# A minibinder for a RimI-like acetylase

The target is the ribosomal protein S18 acetylase RimI-like enzyme from Microbacteriaceae.

Target sequence: MTTIRRGVAEDSHSVFLLARQFQTGRVPINIDDFQIAYENVLRHRDQETNVLFVVENDMSVVVGYSLMSVSRLLHASGLTAFLQEIVVDAEERGSGLGSSLVDANESYCVSRGVRQLSMATSRAGEFYHRLGYHAVGEYFKKVLELG

Starting minibinder: EGRPLRMLKRVFDMLEDEIEKGEISPDDAEWLFEASYRELERAAEKHAPPEEQEKLKEVRREFRKLIKEAKKKQ

Predicted structure:
């Protein structure tokens, strides 16, 4: 049986390795910087802005994670959420774990009164369409130089 | 071969490549591998036959050898 739960400090190595597994063409984040970011995501457990879920397979091994941000928009009614990251181990793809992670995030949103959940994707459109999502715009990115 | 062993071998291969490219220190790679090994060893103890558990230990020994060699080149 697979299990989806909130991530804890002991999951950091699994999350790091999953994140690195799908990294392409970028300067990799070192593990010390990752640990600081990971601790910040877990800090203040009653905060609703950083929601980390992990999925365990039927052998209780962490094989996926999702990170969702929750924020208030001044021009929208209530809270909104953005699925920032969703990763499932390559060996576990096609087993429904991705949709299970999305379902967990949707359930969290409903429980907290968050009325919409968004994501950006270049390659997973059909996956999200089957889950009831539809495209509403374009996502733009610019890499900024830090002084 | 079963899933824990395949997963550990993929961790091995990824960390070996990153050590060679200078993208991770041998000490950090060792920590990540050993943490993964503990998780996968527990899974194998519950779900895999003894011969697969022994193969996990072999992969661990090979990784420790790789780390020892990597530290000598520093």
């Amino acid at each position: 049986m697979t299990t989806i739960r909130r991530g804890v400090a002991e999951d950091s190595h699994s999350v790091f390795l999953l994140a690195r597994q799908f990294q392409t063409g970028r300067v990799p984040i070192n593990i010390d910087d990752f640990q600081i970011a990971y601790e910040n995501v877990l800090r203040h457990r009653d905060q609703e802005t950083n929601v980390l879920f992990v999925v365990e397979n039927d052998m209780s091994v962490v094989v996926g994670y999702s990170l969702m941000s929750v924020s208030r928009l001044l021009h929208a009614s209530g809270l909104t959420a953005f699925l920032q990251e969703i990763v499932v181990d390559a060996e576990e793809r096609g087993s429904g774990l991705g949709s299970s992670l999305v379902d967990a995030n949707e359930s969290y949103c409903v429980s907290r009164g968050v009325r919409q959940l968004s994501m950006a994707t270049s390659r997973a459109g059909e996956f999200y369409h089957r889950l009831g999502y539809h495209a509403v715009g374009e996502y733009f990115k610019k890499v900024l130089e830090l002084g | 071969e079963g899933r824990p062993l395949r997963m550990l071998k993929r961790v091995f291969d990824m960390l070996e490549d990153e050590i060679e490219k200078g993208e991770i220190s041998p000490d950090d790679a060792e920590w990540l591998f050993e943490a993964s090994y503990r998780e996968l060893e527990r899974a194998a103890e519950k779900h895999a036959p003894p011969e697969e558990q022994e193969k996990l230990k072999e992969v661990r020994r090979e990784f420790r050898k790789l780390i020892k060699e990597a530290k000598k080149k520093q």

Nothing here was measured: all structures and effects on binding are computed predictions.

## The helical faces of the binder

With L15F, L32F and S36E together, the binder is predicted to hold the target about as firmly as before. In helix 1, Phe15 rests against the target's Leu17, which Leu15 only grazed. In helix 2, Phe32 keeps the old leucine's contacts with the target's His13, Phe16 and Ile31 but loses Leu17, while Glu36 reaches both His13 and Leu17 and hydrogen-bonds to the histidine. Elsewhere the binder's Met14 leaves Leu17 and its Trp31 leaves His13, so gains and losses may simply cancel. The starting sequence remains the working design.

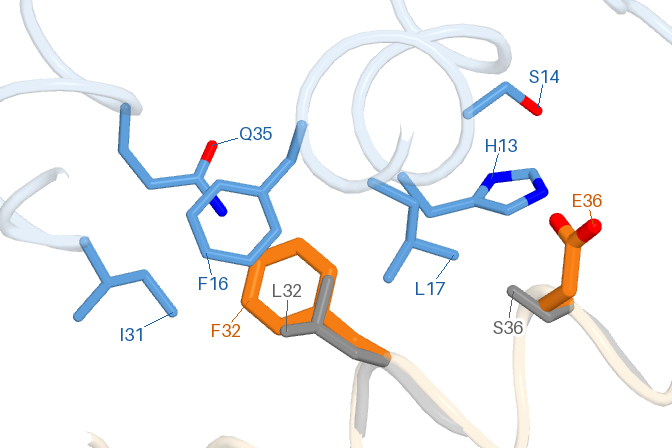
L32F and S36E near the target's His13, Phe16, Leu17 and Ile31, with old side chains in gray, new ones in orange and target residues in blue. Only one of the repeated predictions is pictured each time, with dashes for its possible hydrogen bonds; a bond that most other predictions lack is treated as absent in the text.

The predicted binding outcome for F12Y, compared with the working design, is a wash. Neither ring at this helix 1 position makes lasting contact with the target, so the added hydroxyl has no partner there. The replacement is not kept.

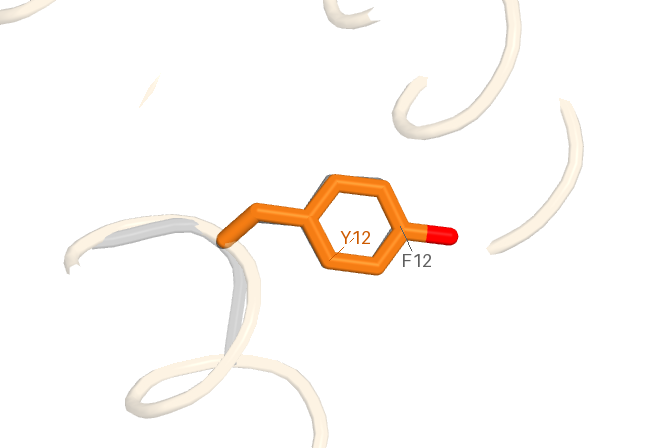
F12Y, with no target residue close enough to be drawn.

The combination of R6Q, E18H and E39Q leaves predicted binding essentially unchanged. In helix 1, Gln6 gives up the arginine's salt bridge to the target's Glu91, and His18 trades a salt bridge to the target's Arg20 for a hydrogen bond and close contact. In helix 2, Glu39 lay against the target's Val61 and hydrogen-bonded to His13, Ser14 and the backbone of Val62. Gln39 preserves all of this except the His13 bond, which suggests that shape and hydrogen bonding matter more here than charge. The working design stays as it is.

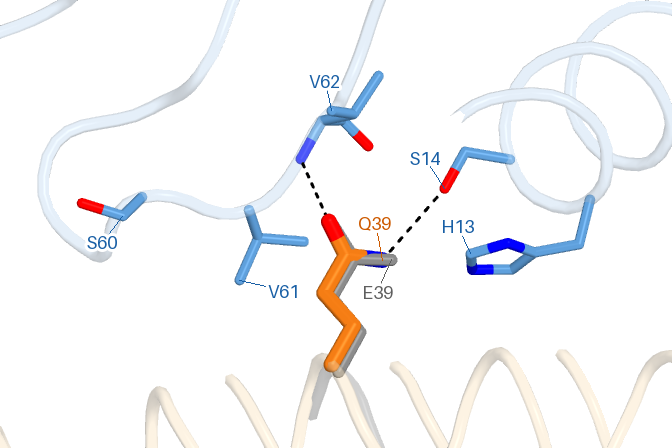
E39Q beside the target's His13, Ser14, Val61 and Val62.

For E39W, the prediction is a large loss of affinity, and the candidate cannot be placed on the target with confidence. There are therefore no new contacts to interpret. A bulky indole probably cannot fit where the binder's glutamate sat, and it cannot accept hydrogen bonds as a carboxylate does. Glu39 stays.

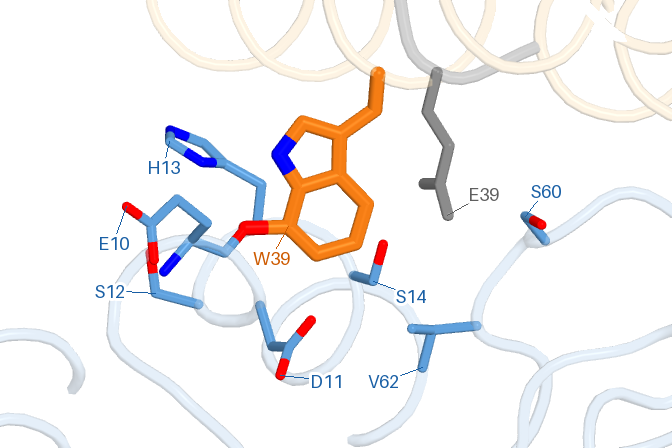
E39W with the target's Glu10, His13, Ser14 and Val62 among the surrounding residues.

Relative to the working design, E39R is predicted to disfavor complex formation. Arg39 only brushes the target's Glu10, His13 and Ser14, and the glutamate's hydrogen bonds and contact with Val61 are gone. Arginine is long and donates hydrogen bonds, whereas glutamate and glutamine can both accept them, so this site appears to want an acceptor of moderate length. The candidate is set aside.

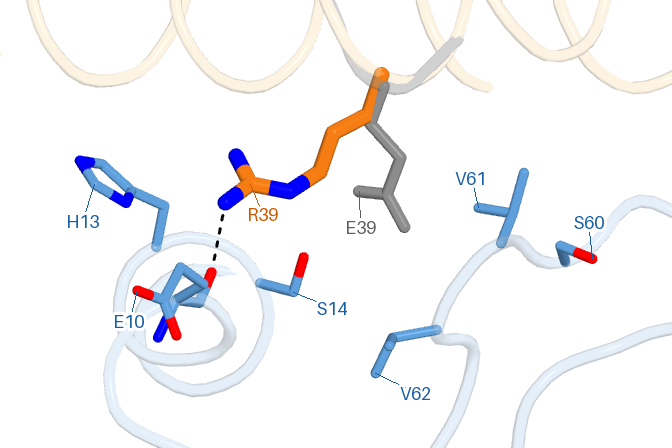
E39R near the target's Glu10, His13, Ser14 and Val61.

## The acidic edge and the hydrophobic contacts

With R3K, the modelled binder grips the target just as firmly. At the start of helix 1, Arg3 forms salt bridges with the target's Asp58 and Glu92, while Lys3 retains only the link to Glu92. A positive charge near this acidic patch may be enough, even without the broader reach of a guanidinium group. The working design keeps its arginine.

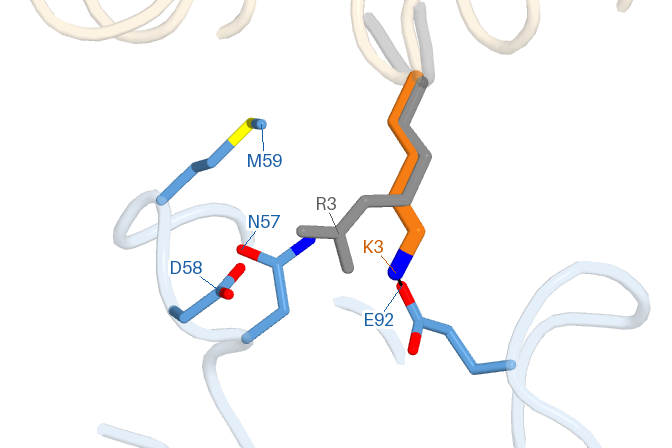
R3K beside the target's Asp58, Met59 and Glu92.

For W31Q, E39G and L40Y, all in helix 2, the computed outcome is a heavy loss against the working design. Gln31 still touches the target's His13 but lacks the tryptophan's contact with Ile31. Tyr40 lies against the target's Val61 as the leucine did, although the binder's Met7 loses that valine. Gly39 has no side chain to hold the polar network, and glycine also tends to destabilize helices. Given the other results at position 39, it is the leading suspect, but this candidate cannot separate the replacements. None is kept.

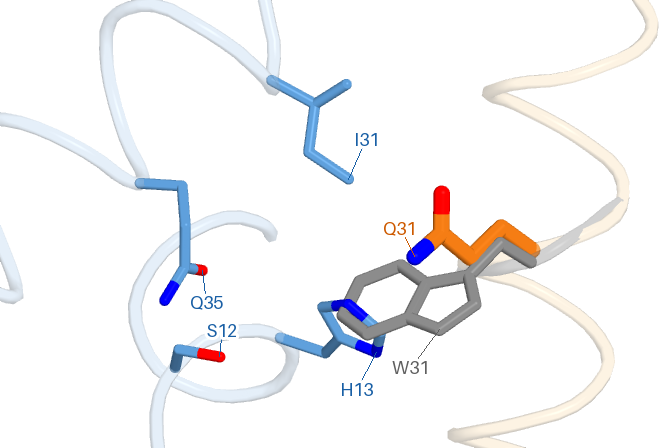
W31Q with the target's Ser12, His13, Ile31 and Gln35.

On its own, L32F weakens predicted binding. Phe32 touches the same target residues as Leu32, namely His13, Phe16, Leu17 and Ile31, so its contacts alone do not explain the loss. In the binder's loop, Glu23 leaves the target's Pro28 and pairs with Arg20, hinting that the larger ring shifts the fit. The same replacement was neutral alongside L15F and S36E, so its cost seems to depend on its neighbors. Leu32 stays.

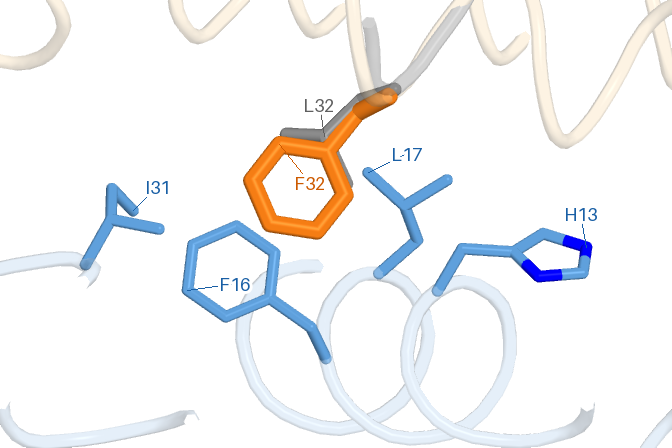
L32F among the target's His13, Phe16, Leu17 and Ile31.

For H47Y, the calculation gives no appreciable change in affinity. At the far end of helix 2, both rings lean on the target's Met59, and the tyrosine adds a hydrogen bond to the backbone of Asp58. A bond at the rim of an interface competes with water, which may be why it earns nothing. The replacement is not adopted.

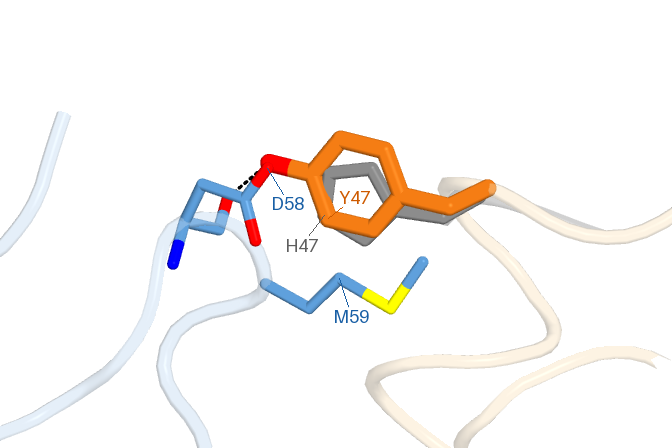
H47Y next to the target's Asp58 and Met59.

## The binder's loop and the target's Arg20

Compared with the working design, I24L, D28Q and E30L together are predicted to favor complex formation. In the loop, Leu24 reaches the target's Ile31, which Ile24 did not steadily touch. In helix 2, Gln28 keeps the aspartate's contact with Ile31 but no longer holds a negative charge near the target's Asp32. Position 30 stays clear of the target with either side chain. Meanwhile the binder's Met14 and Leu32 both leave the target's Leu17, and Met14 picks up Gln21.

Better hydrophobic cover of Ile31 and less charge repulsion are plausible causes, although no single replacement can be given the credit. All three are carried into the new working design.

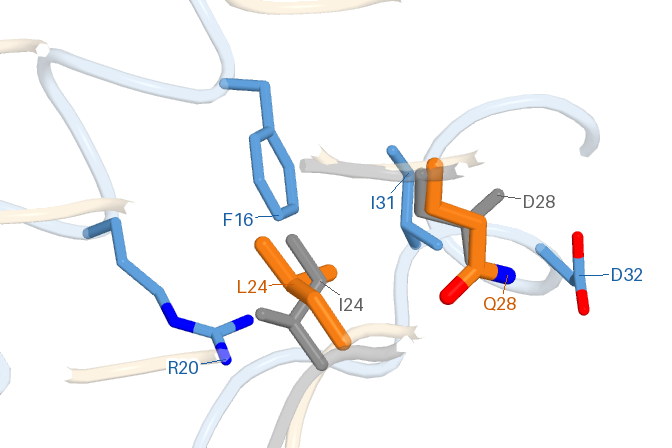
D28Q and I24L near the target's Phe16, Arg20, Ile31 and Asp32.

With R10K, E23L and H47Y, the binder is expected to hold on about as well as the working design does. In helix 1, Lys10 still lies against the target's Glu91 but loses the arginine's salt bridges to Asp89 and Glu91. Leu23 keeps the glutamate's contact with the target's Pro28 and gives up its salt bridge to Arg20, while Tyr47 stays on Met59. The binder's Met14 and Leu32 regain the target's Leu17, perhaps offsetting the lost ion pairs. These replacements are not carried forward.

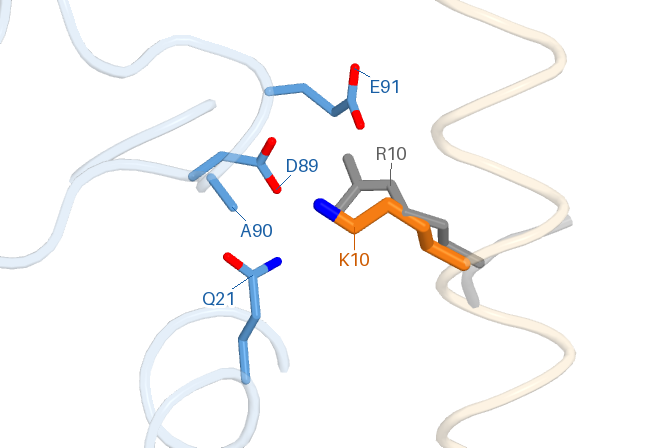
R10K near the target's Gln21, Asp89 and Glu91.

E18A, judged against the working design, comes out as a predicted gain. Glu18 in helix 1 lay along the target's Arg20 and formed a salt bridge with it, whereas Ala18 scarcely reaches it, so the contacts offer no direct explanation. The binder's Glu23 also pairs with Arg20, and a second carboxylate may be redundant, which would fit the earlier tolerance of His18. Alanine's strong preference for helices could then supply the benefit. Ala18 joins the working design.

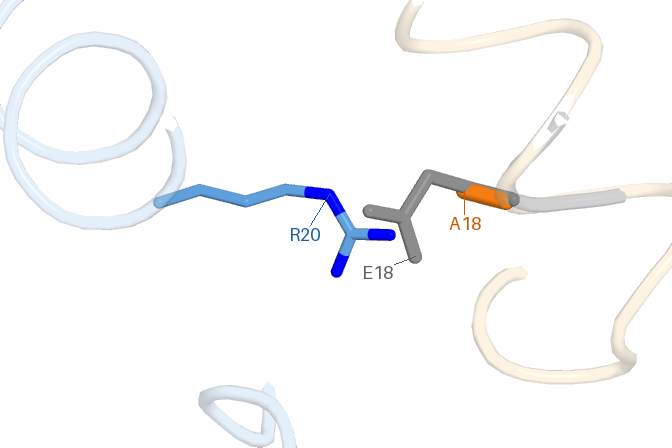
E18A opposite the target's Arg20.

E23I is computed to weaken binding. Ile23 maintains the loop's contact with the target's Pro28 but cannot form the salt bridge to Arg20, which now pairs with the binder's Asp17. Leucine was tolerated here, but with other replacements and while Glu18 was still present. Glu23 may matter more once Glu18 is gone, or a β-branched side chain may suit this loop poorly. The glutamate is retained.

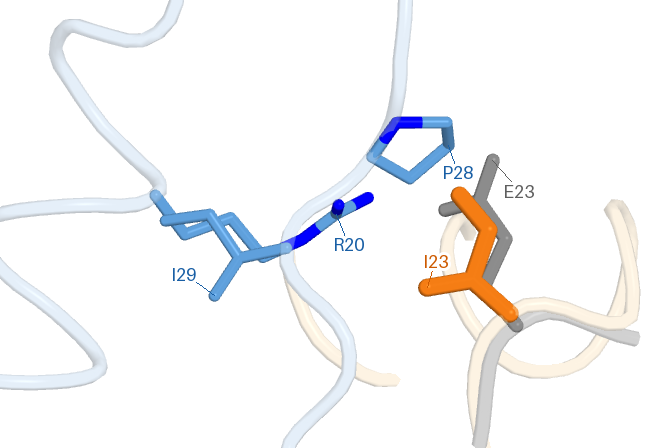
E23I beside the target's Arg20, Pro28 and Ile29.

For D13N, M14E and H47F together, predicted affinity stays about level. In helix 1, position 13 has no persistent target contact before or after. Met14 lay against the target's Arg20 and Gln21, while Glu14 merely skims Leu17. Phe47 rests on the target's Met59 just as histidine and tyrosine do, so any of these rings seems adequate. The working design is unchanged.

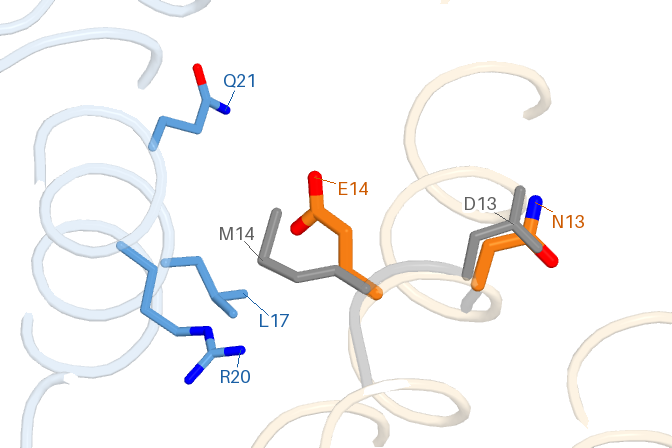
M14E and D13N with the target's Leu17, Arg20 and Gln21.

## Along helix 1 and across to helix 2

Set against the working design, P4K makes the modelled complex less favorable. Both side chains touch the target's Met59, so the contacts leave the loss unexplained. Proline is well suited to the first turn of a helix, and its rigid, nonpolar ring may be a better partner for methionine than a flexible, charged lysine. Pro4 stays.

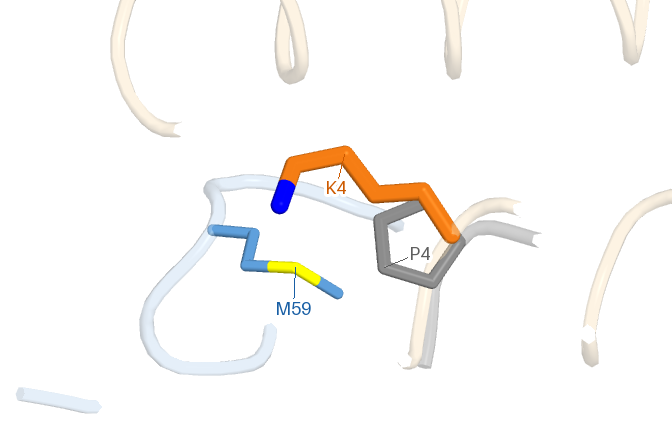
P4K next to the target's Met59.

With M14E alone, the predicted hold on the target is much the same. Glu14 exchanges the methionine's contacts with the target's Arg20 and Gln21 for a salt bridge to Arg20. Both candidates carrying this glutamate are neutral, with or without that bridge, so the position appears permissive. The working design keeps Met14.

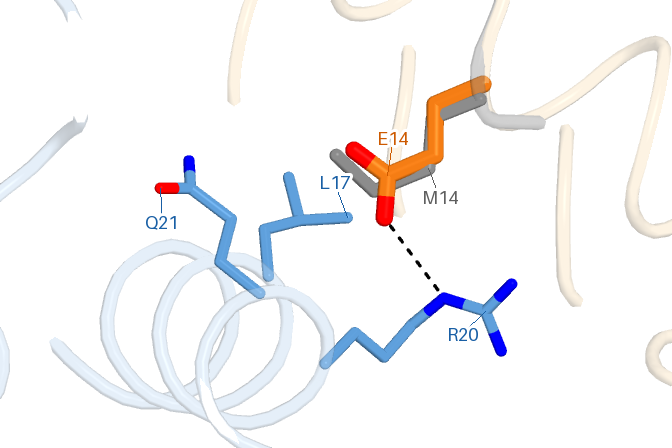
M14E near the target's Leu17, Arg20 and Gln21.

The predicted outcome of R3K, R10M and A43R is a severe loss, with no reliable binding geometry. In the working design, Arg3 pairs with the target's Asp58 and Glu92, Arg10 pairs with Asp89, and Ala43 in helix 2 lightly touches Met59 and Val61. R3K alone was tolerated in the starting design, which points toward the other replacements. Met10 removes a positive charge that Lys10 had preserved, and Arg43 may crowd a tight, nonpolar spot. Either or both could be responsible, and the candidate is dropped.

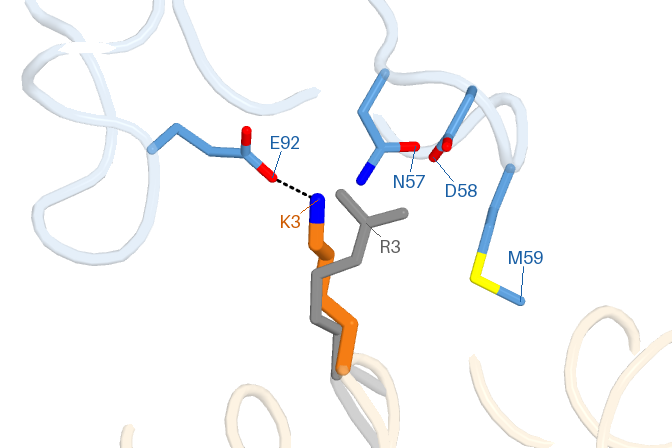
R3K with the target's Asn57, Asp58, Met59 and Glu92.

L32K sharply weakens predicted binding, and the model finds no convincing way to seat the binder. Leu32 nestles against the target's His13, Phe16 and Ile31, where a lysine would presumably bury its charge among largely nonpolar groups. Together with the phenylalanine results, this suggests a site that needs a hydrophobic side chain and is sensitive to its size. The replacement is not kept.

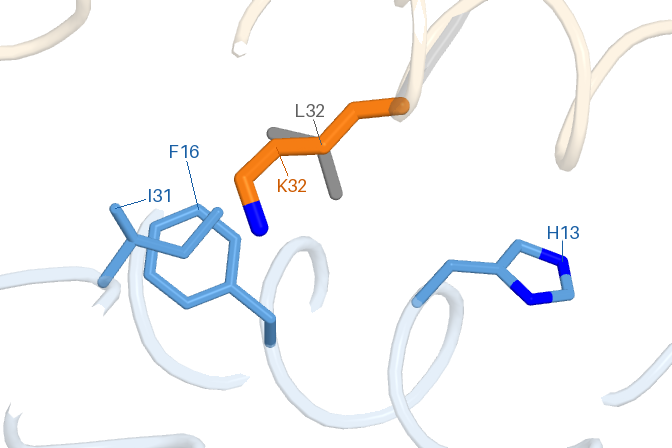
L32K laid onto the earlier design's pose, beside the target's His13, Phe16 and Ile31.

## What the target wants

The best design overall carries E18A, I24L, D28Q and E30L. It is predicted to bind better than the starting design, with a confidently modelled interface.

Final sequence: EGRPLRMLKRVFDMLEDAIEKGELSPDQALWLFEASYRELERAAEKHAPPEEQEKLKEVRREFRKLIKEAKKKQ

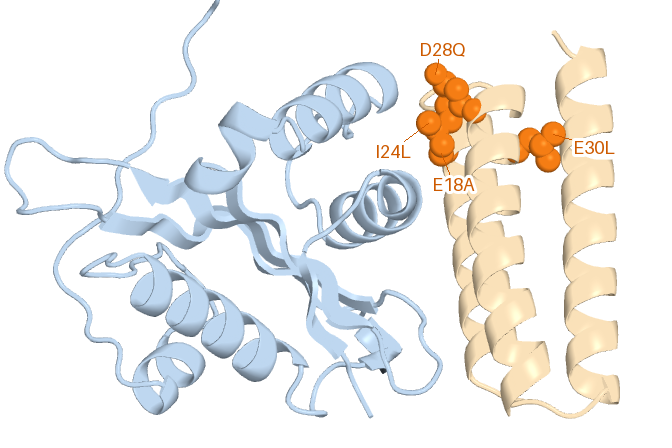
The whole final complex, with the target in pale blue, the binder in pale orange and side chains that differ from the start as orange spheres.

The predictions favor a binder anchored by helix 2. Position 32 does best with leucine against the target's His13, Phe16 and Ile31. Position 39 needs a medium-length hydrogen-bond acceptor, glutamate or probably glutamine, by the target's Ser14 and Val62 backbone. Nearby, the binder's Trp31 and Ala35 cover the target's His13, and its Met7 and Leu40 cover Val61.

Around the loop, the predictions favor Leu24 and neutral Gln28 against the target's Ile31, tested only together with Leu30. They also favor Glu23 facing the target's Arg20, with alanine at position 18. In helix 1, the favored arrangement keeps Pro4 by the target's Met59 and positive side chains at positions 3 and 10 facing Asp58, Asp89, Glu91 and Glu92. Positions 12, 14 and 47 accept the alternatives tried.

The predictions argue against lysine at binder positions 4 and 32, phenylalanine alone at 32, tryptophan or arginine at 39, and isoleucine at 23. Glycine at 39, methionine at 10 and arginine at 43 are suspect, though each appears only in combination. An extra hydrogen bond or salt bridge at the rim is not by itself expected to improve binding.